User: The target is a CarD family transcriptional regulator from Fokinia: MHFDLMWKVSGVSMQEPFQIGDRVIYPSRGIGQIESECNTEIAGVIISSYEIVFINDKVRVKVPKDKIETVGLRHISTKQELENAISVLRSPKTPRRGMWGRIAREYAAKIASGNLSEIAGVLRDLYSSNMADVSSGAKKLYESALILFSTEFSIVFDCELEEAKRYVIGILHYREH

The starting design is a 63-residue minibinder: MTNKEAIDLIWKLLAEGAKPEEILERLYEFFGGNEEKTSKYENYVESVLKENGFPVALASKIL

Predicted complex (target, then binder):
């Protein structure tokens, strides 16, 4: 077996290979689990893929093995990686200048990236002790970020989603006060 | 201009947030205006987009 062939694409910064049973994050879809490997044929080309089942809606998708980096598929966070993202929640807000439309698009892109540290930064920046006074656009961004962060938190630490949400909000509230 | 390159183009454009019609338009150009070659990918493009939403689409819905 040629282990160096398995790592050639990773010689720069490739992720570890995936195995059946691995829990993964697919940005824009959420958390899934690799259920199987499969082949499909399109226009004479054989495409070898992972089949992923998502925990929230049980939808199945096929991701070609050579498109993992293209779609941003990653393993679920380790506890250490999650702790690093939690430290961002505690850090000072980053002042934003400019028109809300541009700022909102920047936040939305961070949420959609699936990067927990970036999502934590959005939560930190948008959190308000009085969410009733926050615009509906900012509130939607906050809620989206909260659900994504807390869902992965709940799985990594094996707790209920609502418990994860309360923990995250508690950090944000303490930081504010 | 191979079928593998066409599949690579589809996924690149999907990752950039392209819409189905845009991807098919780019495939048409890729195949030098050959509609028969392009049409072989119509169902694949639709299937992949349905299954694999991308961050740009989510960002548009939030705003």
């Amino acid at each position: 077996m040629h282990f160096d062939l398995m790592w050639k694409v990773s010689g720069v910064s490739m992720q570890e290979p995936f195995q059946i049973g691995d829990r993964v994050i697919y940005p824009s879809r959420g958390i899934g689990q690799i259920e199987s490997e499969c082949n499909t044929e399109i226009a004479g080309v054989i495409i070898s893929s992972y089949e992923i089942v998502f925990i929230n809606d049980k939808v199945r998708v096929k991701v070609p093995k050579d498109k993992i980096e293209t779609v941003g598929l990653r393993h679920i966070s380790t506890k250490q990686e999650l702790e690093n993202a939690i430290s961002v929640l505690r850090s000072p807000k980053t002042p934003r200048r400019g028109m809300w439309g541009r700022i909102a698009r920047e936040y939305a892109a961070k949420i959609a990236s699936g990067n927990l540290s970036e999502i934590a930064g959005v939560l930190r920046d948008l959190y308000s002790s009085n969410m009733a006074d926050v615009s509906s656009g900012a509130k939607k961004l906050y809620e989206s970020a909260l659900i994504l962060f807390s869902t992965e938190f709940s799985i990594v630490f094996d707790c209920e989603l609502e418990e994860a949400k309360r923990y995250v909000i508690g950090i944000l509230h303490y930081r504010e006060h | 201009m191979t079928n593998k390159e066409a599949i690579d183009l589809i996924w690149k454009l999907l990752a950039e947030g392209a819409k189905p019609e845009e991807i098919l338009e780019r495939l048409y150009e890729f195949f030098g205006g050959n509609e028969e070659k392009t049409s072989k990918y119509e169902n694949y493009v639709e299937s992949v987009l349905k299954e694999n939403g991308f961050p740009v689409a989510l960002a548009s819905k939030i705003l």

Where do they meet?

Expert: Binder helices 1 and 3 cover a largely nonpolar patch that includes target I42, A43, V45, I47 and P64, with salt bridges from binder K4 and D8 to target D66 and K67. The loop after helix 3 hydrogen bonds to target Y26 and S28, and helix 4 lies against the target helix carrying A108 and A112. Every structure and change in binding described here is computed rather than measured.

User: Taking that design as the reference, what does L63H do? The binder's terminal leucine rests on target A104 and R105.

Expert: It is expected to make little difference. Histidine finds no lasting partner, which suggests that the leucine's contacts contribute little. L63 stays.

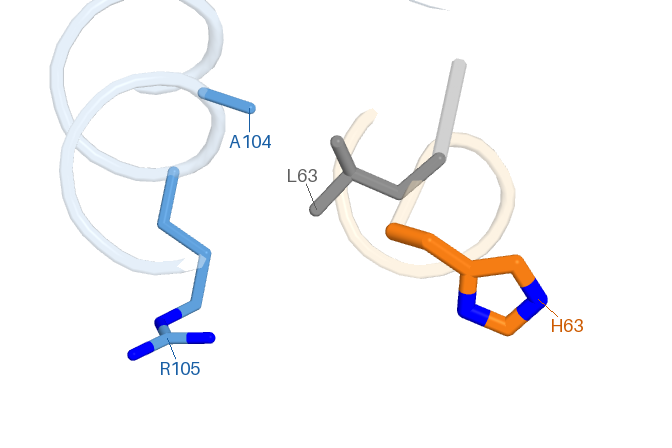
L63H beside target A104 and R105, with the old side chain gray, the new one orange and target residues blue. Dashes in these pictures mark polar contacts in a single prediction; some don't hold up in repeat predictions, and the text doesn't count them.

User: In helix 3, Y44 lies against target I42 and I47. What about Y44W?

Expert: This mutation is expected to hurt badly. The variant has no reliable bound arrangement, so contacts cannot show why, though the larger indole may not fit against the two isoleucines.

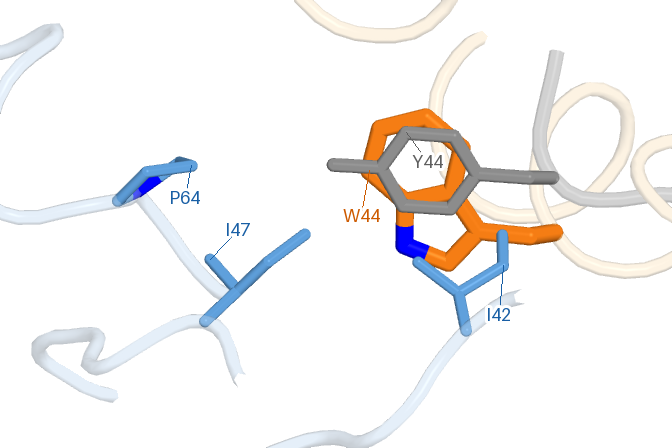
Y44W with target I42, I47 and P64.

User: And F54Y, where the loop phenylalanine touches target V71?

Expert: Predicted binding is about the same. Tyrosine holds no consistent contact, so the one with V71 may be dispensable here. The reference keeps F54.

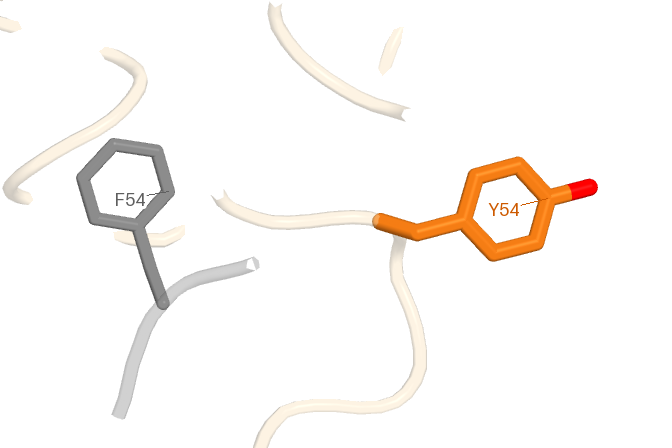
F54Y, with the old binder overlaid on the new pose and no target residue near enough to draw.

User: Back at the leucine on target A104 and R105, how does L63M fare?

Expert: It is expected to neither help nor hurt. The flexible methionine reaches target A108 instead, apparently an even trade.

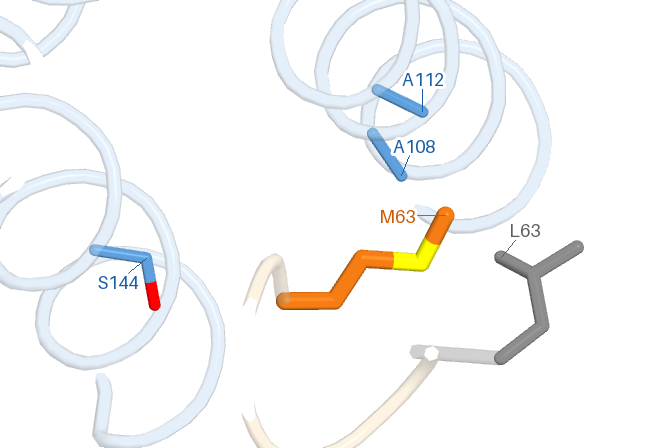
L63M near target A108, A112 and S144, with the old binder overlaid on the new pose.

User: Loop residue G53 makes a backbone hydrogen bond to target S28. What happens with G53P?

Expert: G53P is expected to help, and this variant becomes the reference. Proline keeps the bond and adds packing against target S28 and R29, while binder E51 and K61 gain backbone hydrogen bonds to target R29 and K140, respectively. The ring probably fills space that glycine leaves empty, and may also steady the loop.

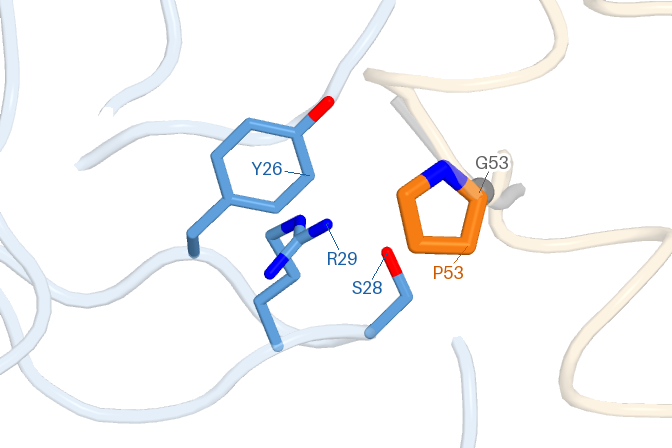
G53P with target Y26, S28 and R29.

User: S39 in helix 3 has no regular partner on the target. What does S39A do?

Expert: No real change is expected. Alanine makes no lasting contact either, and S39 stays.

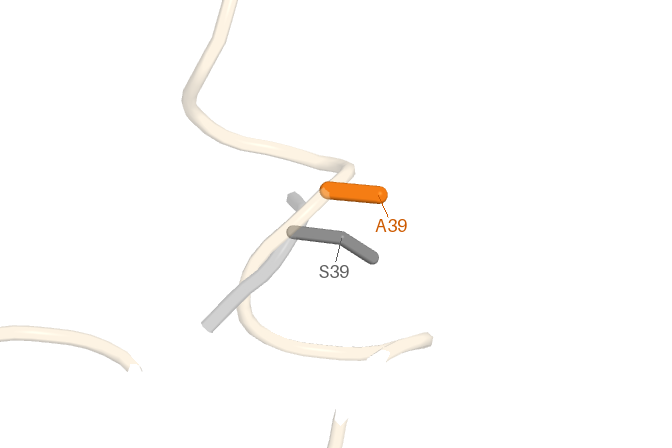
S39A, with no target residue close enough to show.

User: W11 in helix 1 sits against target P64, K67 and V71. How about W11F?

Expert: That is expected to hurt severely. No dependable pose emerges, so it is only an inference that this patch needs the broad face of tryptophan.

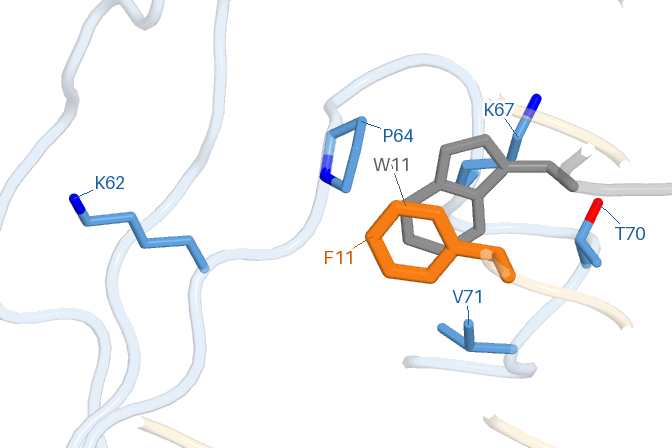
W11F with target K62, P64, K67, T70 and V71.

User: Loop residue N52 both touches and hydrogen bonds to target Y26. What of N52L?

Expert: It is expected to hurt. Leucine lies against target Y26 and V61, but its side chain cannot hydrogen bond. Binder P53 also loses its hold on target S28, and binder L58 leaves target A112. The asparagine's amide may be what positions the loop.

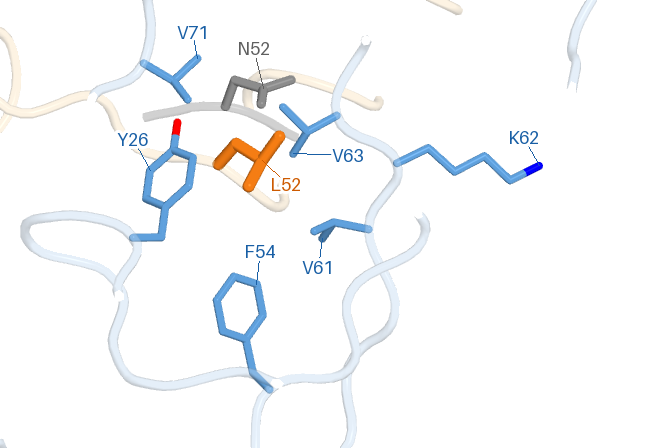
N52L among target residues including Y26, V61 and V71.

User: E51 in helix 3 has a backbone hydrogen bond to target R29, and L58 in helix 4 touches target S28 and A112. What does E51D/L58T give?

Expert: Together they are expected to be neutral, and neither is kept. Aspartate meets target V61, and threonine retains the leucine's partners. The contacts from binder F54 to target V71 and binder K61 to target K140 disappear at no evident net cost.

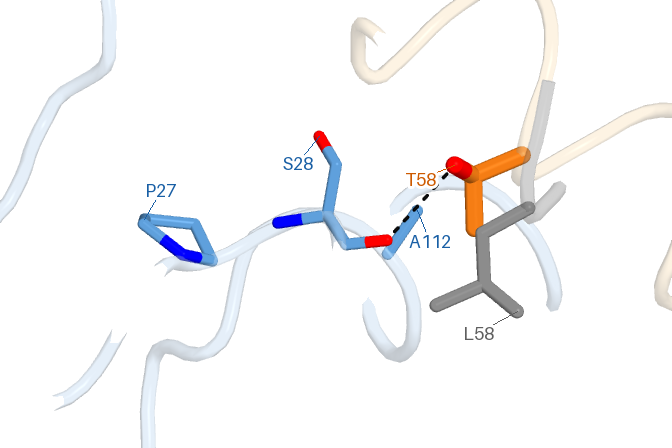
L58T with target P27, S28 and A112.

User: And E51D alone, at that backbone bond to target R29?

Expert: Again, predicted binding holds level. The bond survives, as is reasonable for one that does not use the side chain.

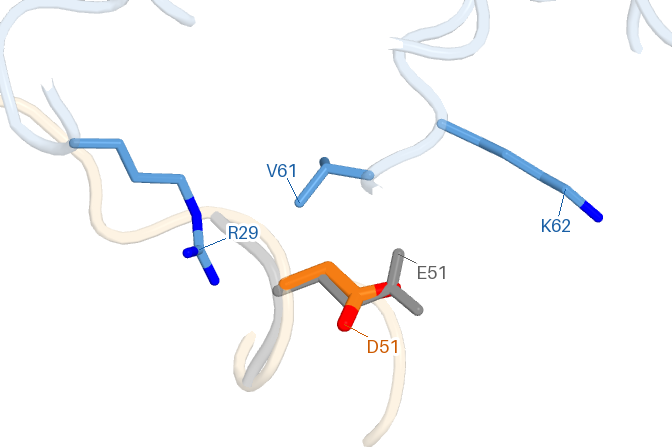
E51D with target R29, V61 and K62.

User: I62 in helix 4 nestles among target A108, I111 and L141. What does I62R do?

Expert: The mutation is expected to hurt. Arginine settles on no partner, and binder A59 and K61 lose their respective contacts with target A108 and K140, although binder L63 picks up target L141. A charged group probably suits this nonpolar patch poorly.

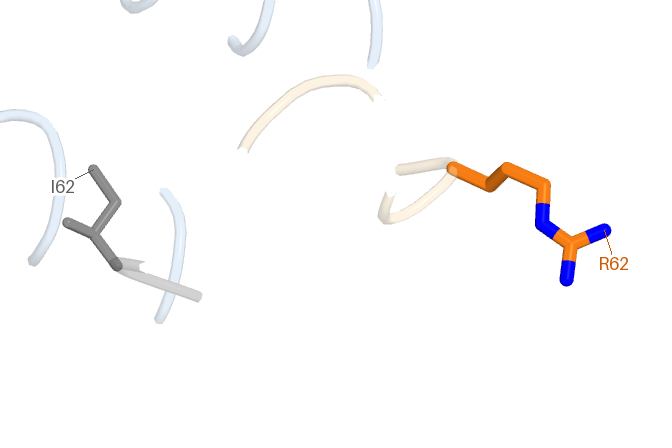
I62R, with the old binder superimposed on the new pose and no target residue within drawing range.

User: K50 in helix 3 only grazes target R29. What about K50R?

Expert: It is expected to leave binding much as it is. Arginine keeps the charge and the same glancing contact, so K50 stays.

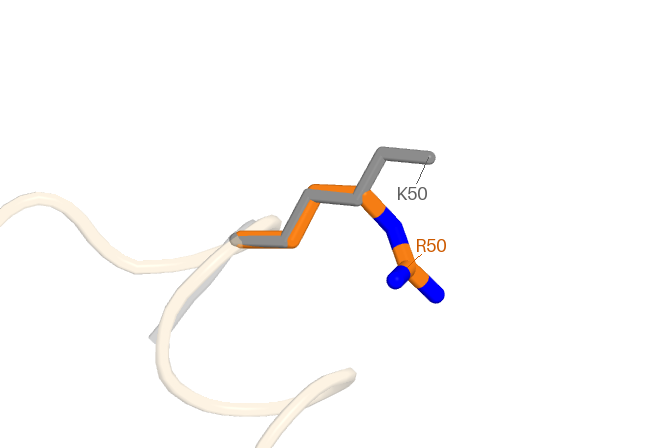
K50R, with no target residue near enough to appear.

User: Returning to the asparagine bonded to target Y26, how does N52A fare?

Expert: This one is expected to hurt greatly. Alanine merely brushes target V61, and the backbone bonds from binder E51 and P53 to target R29 and S28 are lost. It offers neither asparagine's hydrogen bond nor leucine's packing, which may explain why it costs more than N52L.

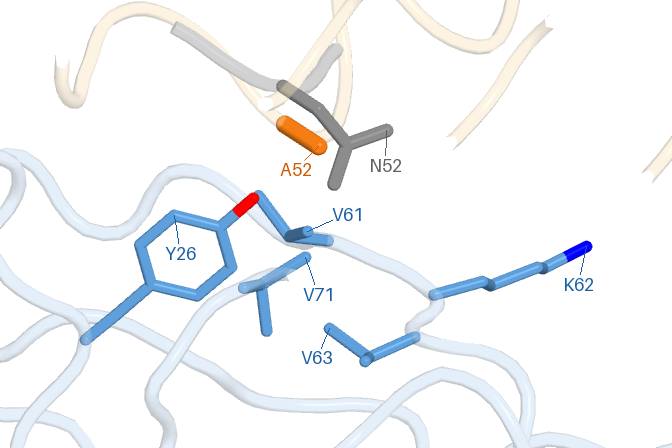
N52A with target Y26, V61, K62, V63 and V71.

User: Y41 in helix 3 covers target I42 and A43, while L58 meets target S28 and A112. What happens with Y41F/L58Y?

Expert: The pair is expected to help, and both mutations enter the reference. Each new ring keeps its predecessor's partners, and binder P53 gains contact with target Y26. Phenylalanine may better suit its nonpolar neighbours, and tyrosine may cover more surface than leucine, but the gain cannot be assigned to either.

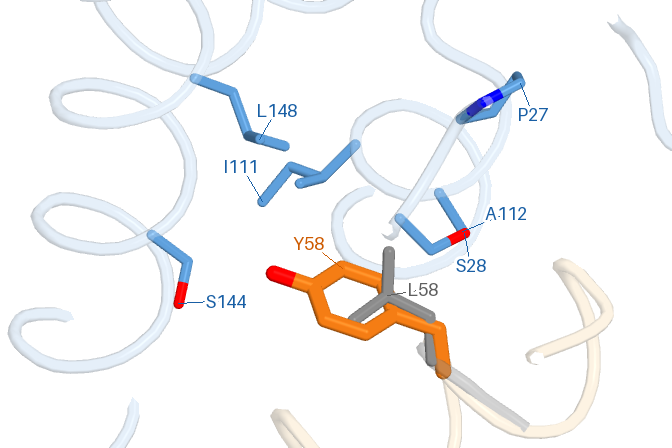
L58Y with target P27, S28, I111, A112, S144 and L148.

User: Y58 now rests on target S28 and A112. What does Y58F change?

Expert: Little is expected to change. Phenylalanine keeps both contacts and adds target L148, so the hydroxyl seems unnecessary. The reference retains Y58.

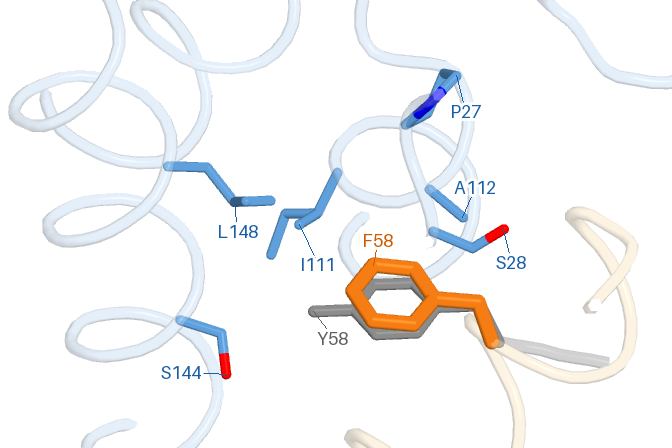
Y58F among target residues including S28, A112 and L148.

User: K40 in helix 3 skims target A43. How about K40E?

Expert: The charge reversal is expected to be neutral and is not carried forward. Glutamate is just as marginal a neighbour of A43, probably too peripheral for its charge to matter.

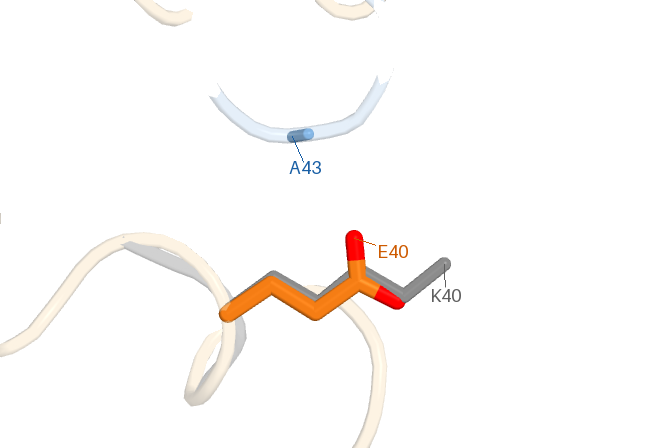
K40E beside target A43.

User: In the current reference, P53 leans on target Y26 and R29. What does P53I do?

Expert: It is expected to help, making this variant the reference. Isoleucine sits against target S28 and hydrogen bonds to it through the backbone. Binder P55 moves from target A112 to V71, binder Y58 gains target P27, and binder I62 gains target A112. Binder N52 keeps only its hydrogen bond to target Y26, and binder K61 releases target K140. A branched side chain may seat the loop and helix 4 better, and proline's rigidity appears inessential.

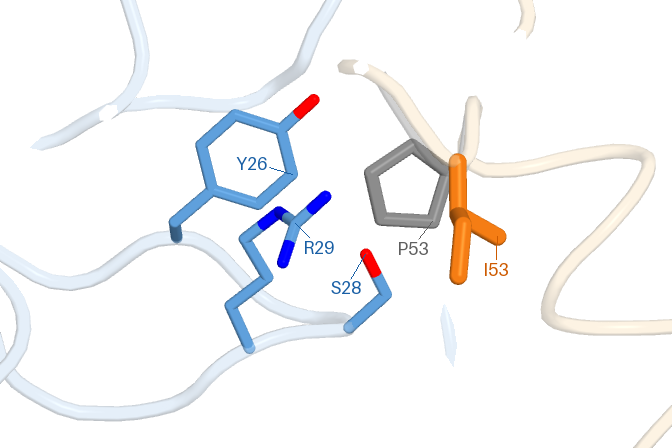
P53I with target Y26, S28 and R29.

User: Here W11 touches target P64 and K67, and N52 bonds to target Y26. What about W11F/N52L?

Expert: The combination is expected to hurt heavily. Both new side chains touch the old partners, but the amide's hydrogen bond is gone. The backbone bond of binder I53 switches from target S28 to Y26, and binder K4 loses its salt bridge to target D66. Each mutation is unfavorable alone in an earlier reference, so both may contribute.

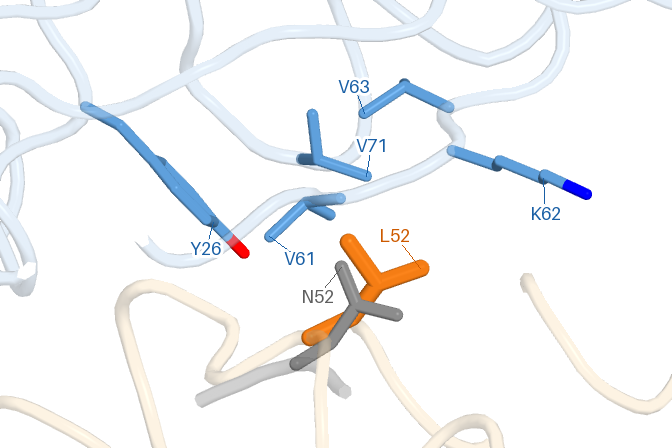
N52L, from the double mutation, with target Y26, V61, K62, V63 and V71.

User: And W11F alone in this reference, replacing the tryptophan on target P64 and K67?

Expert: Even alone, it is expected to hurt badly. Phenylalanine retains both partners and adds target I47, and other contacts show gains as well as losses, so they do not readily explain the size of the drop. Binder K4 and I7 lose target V45 and I42, respectively, hinting that the smaller ring changes how helix 1 sits.

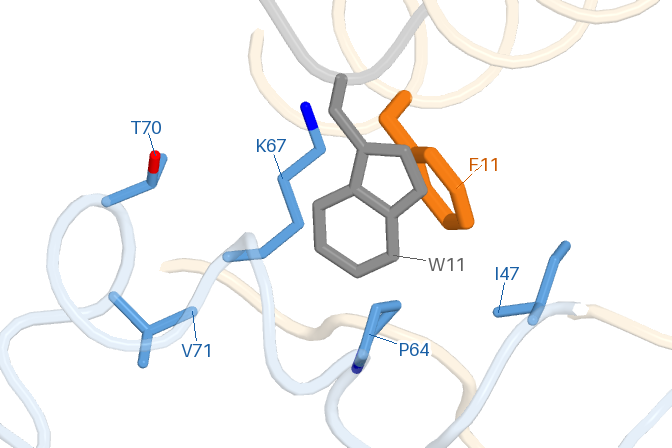
W11F with target I47, P64, K67, T70 and V71.

User: Which design is best overall?

Expert: The variant carrying Y41F/G53I/L58Y is predicted to bind far better than the start, with a confidently modelled interface. Its sequence is: MTNKEAIDLIWKLLAEGAKPEEILERLYEFFGGNEEKTSKFENYVESVLKENIFPVAYASKIL

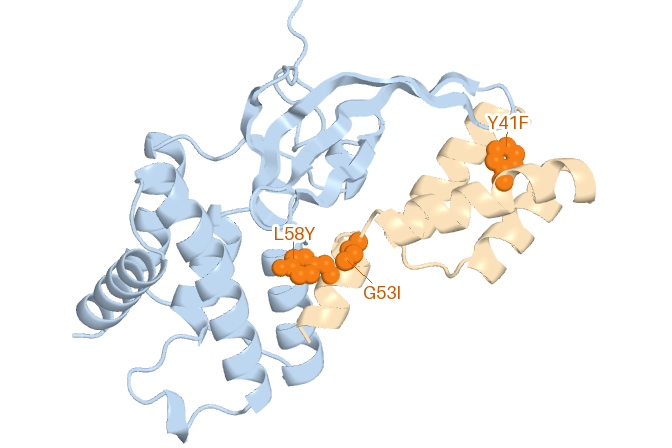
The whole final complex, with the target pale blue, the binder pale orange and the Y41F/G53I/L58Y side chains as orange spheres.

User: What does this target want from a binder?

Expert: The predictions favor well-fitted nonpolar side chains over target I42, A43, I47 and P64, supplied by binder I7, W11, F41 and Y44. Ring size seems to matter in both directions, so avoid shrinking W11 to phenylalanine or enlarging Y44 to tryptophan.

In the binder's loop, they favor asparagine at 52 for its hydrogen bond to target Y26, which neither leucine nor alanine replaces. At 53, beside target S28, isoleucine is preferred to proline, and proline to glycine.

Along helix 4, they favor a hydrophobic residue at 62 facing target A108 and I111, where arginine should be avoided. Tyrosine and phenylalanine serve about equally at 58, though the predicted gain from a ring there appears only alongside Y41F. Binder positions 39, 40, 50, 51, 54 and 63 tolerate the mutations tried, so the side chains to protect first are W11, Y44, N52 and I62.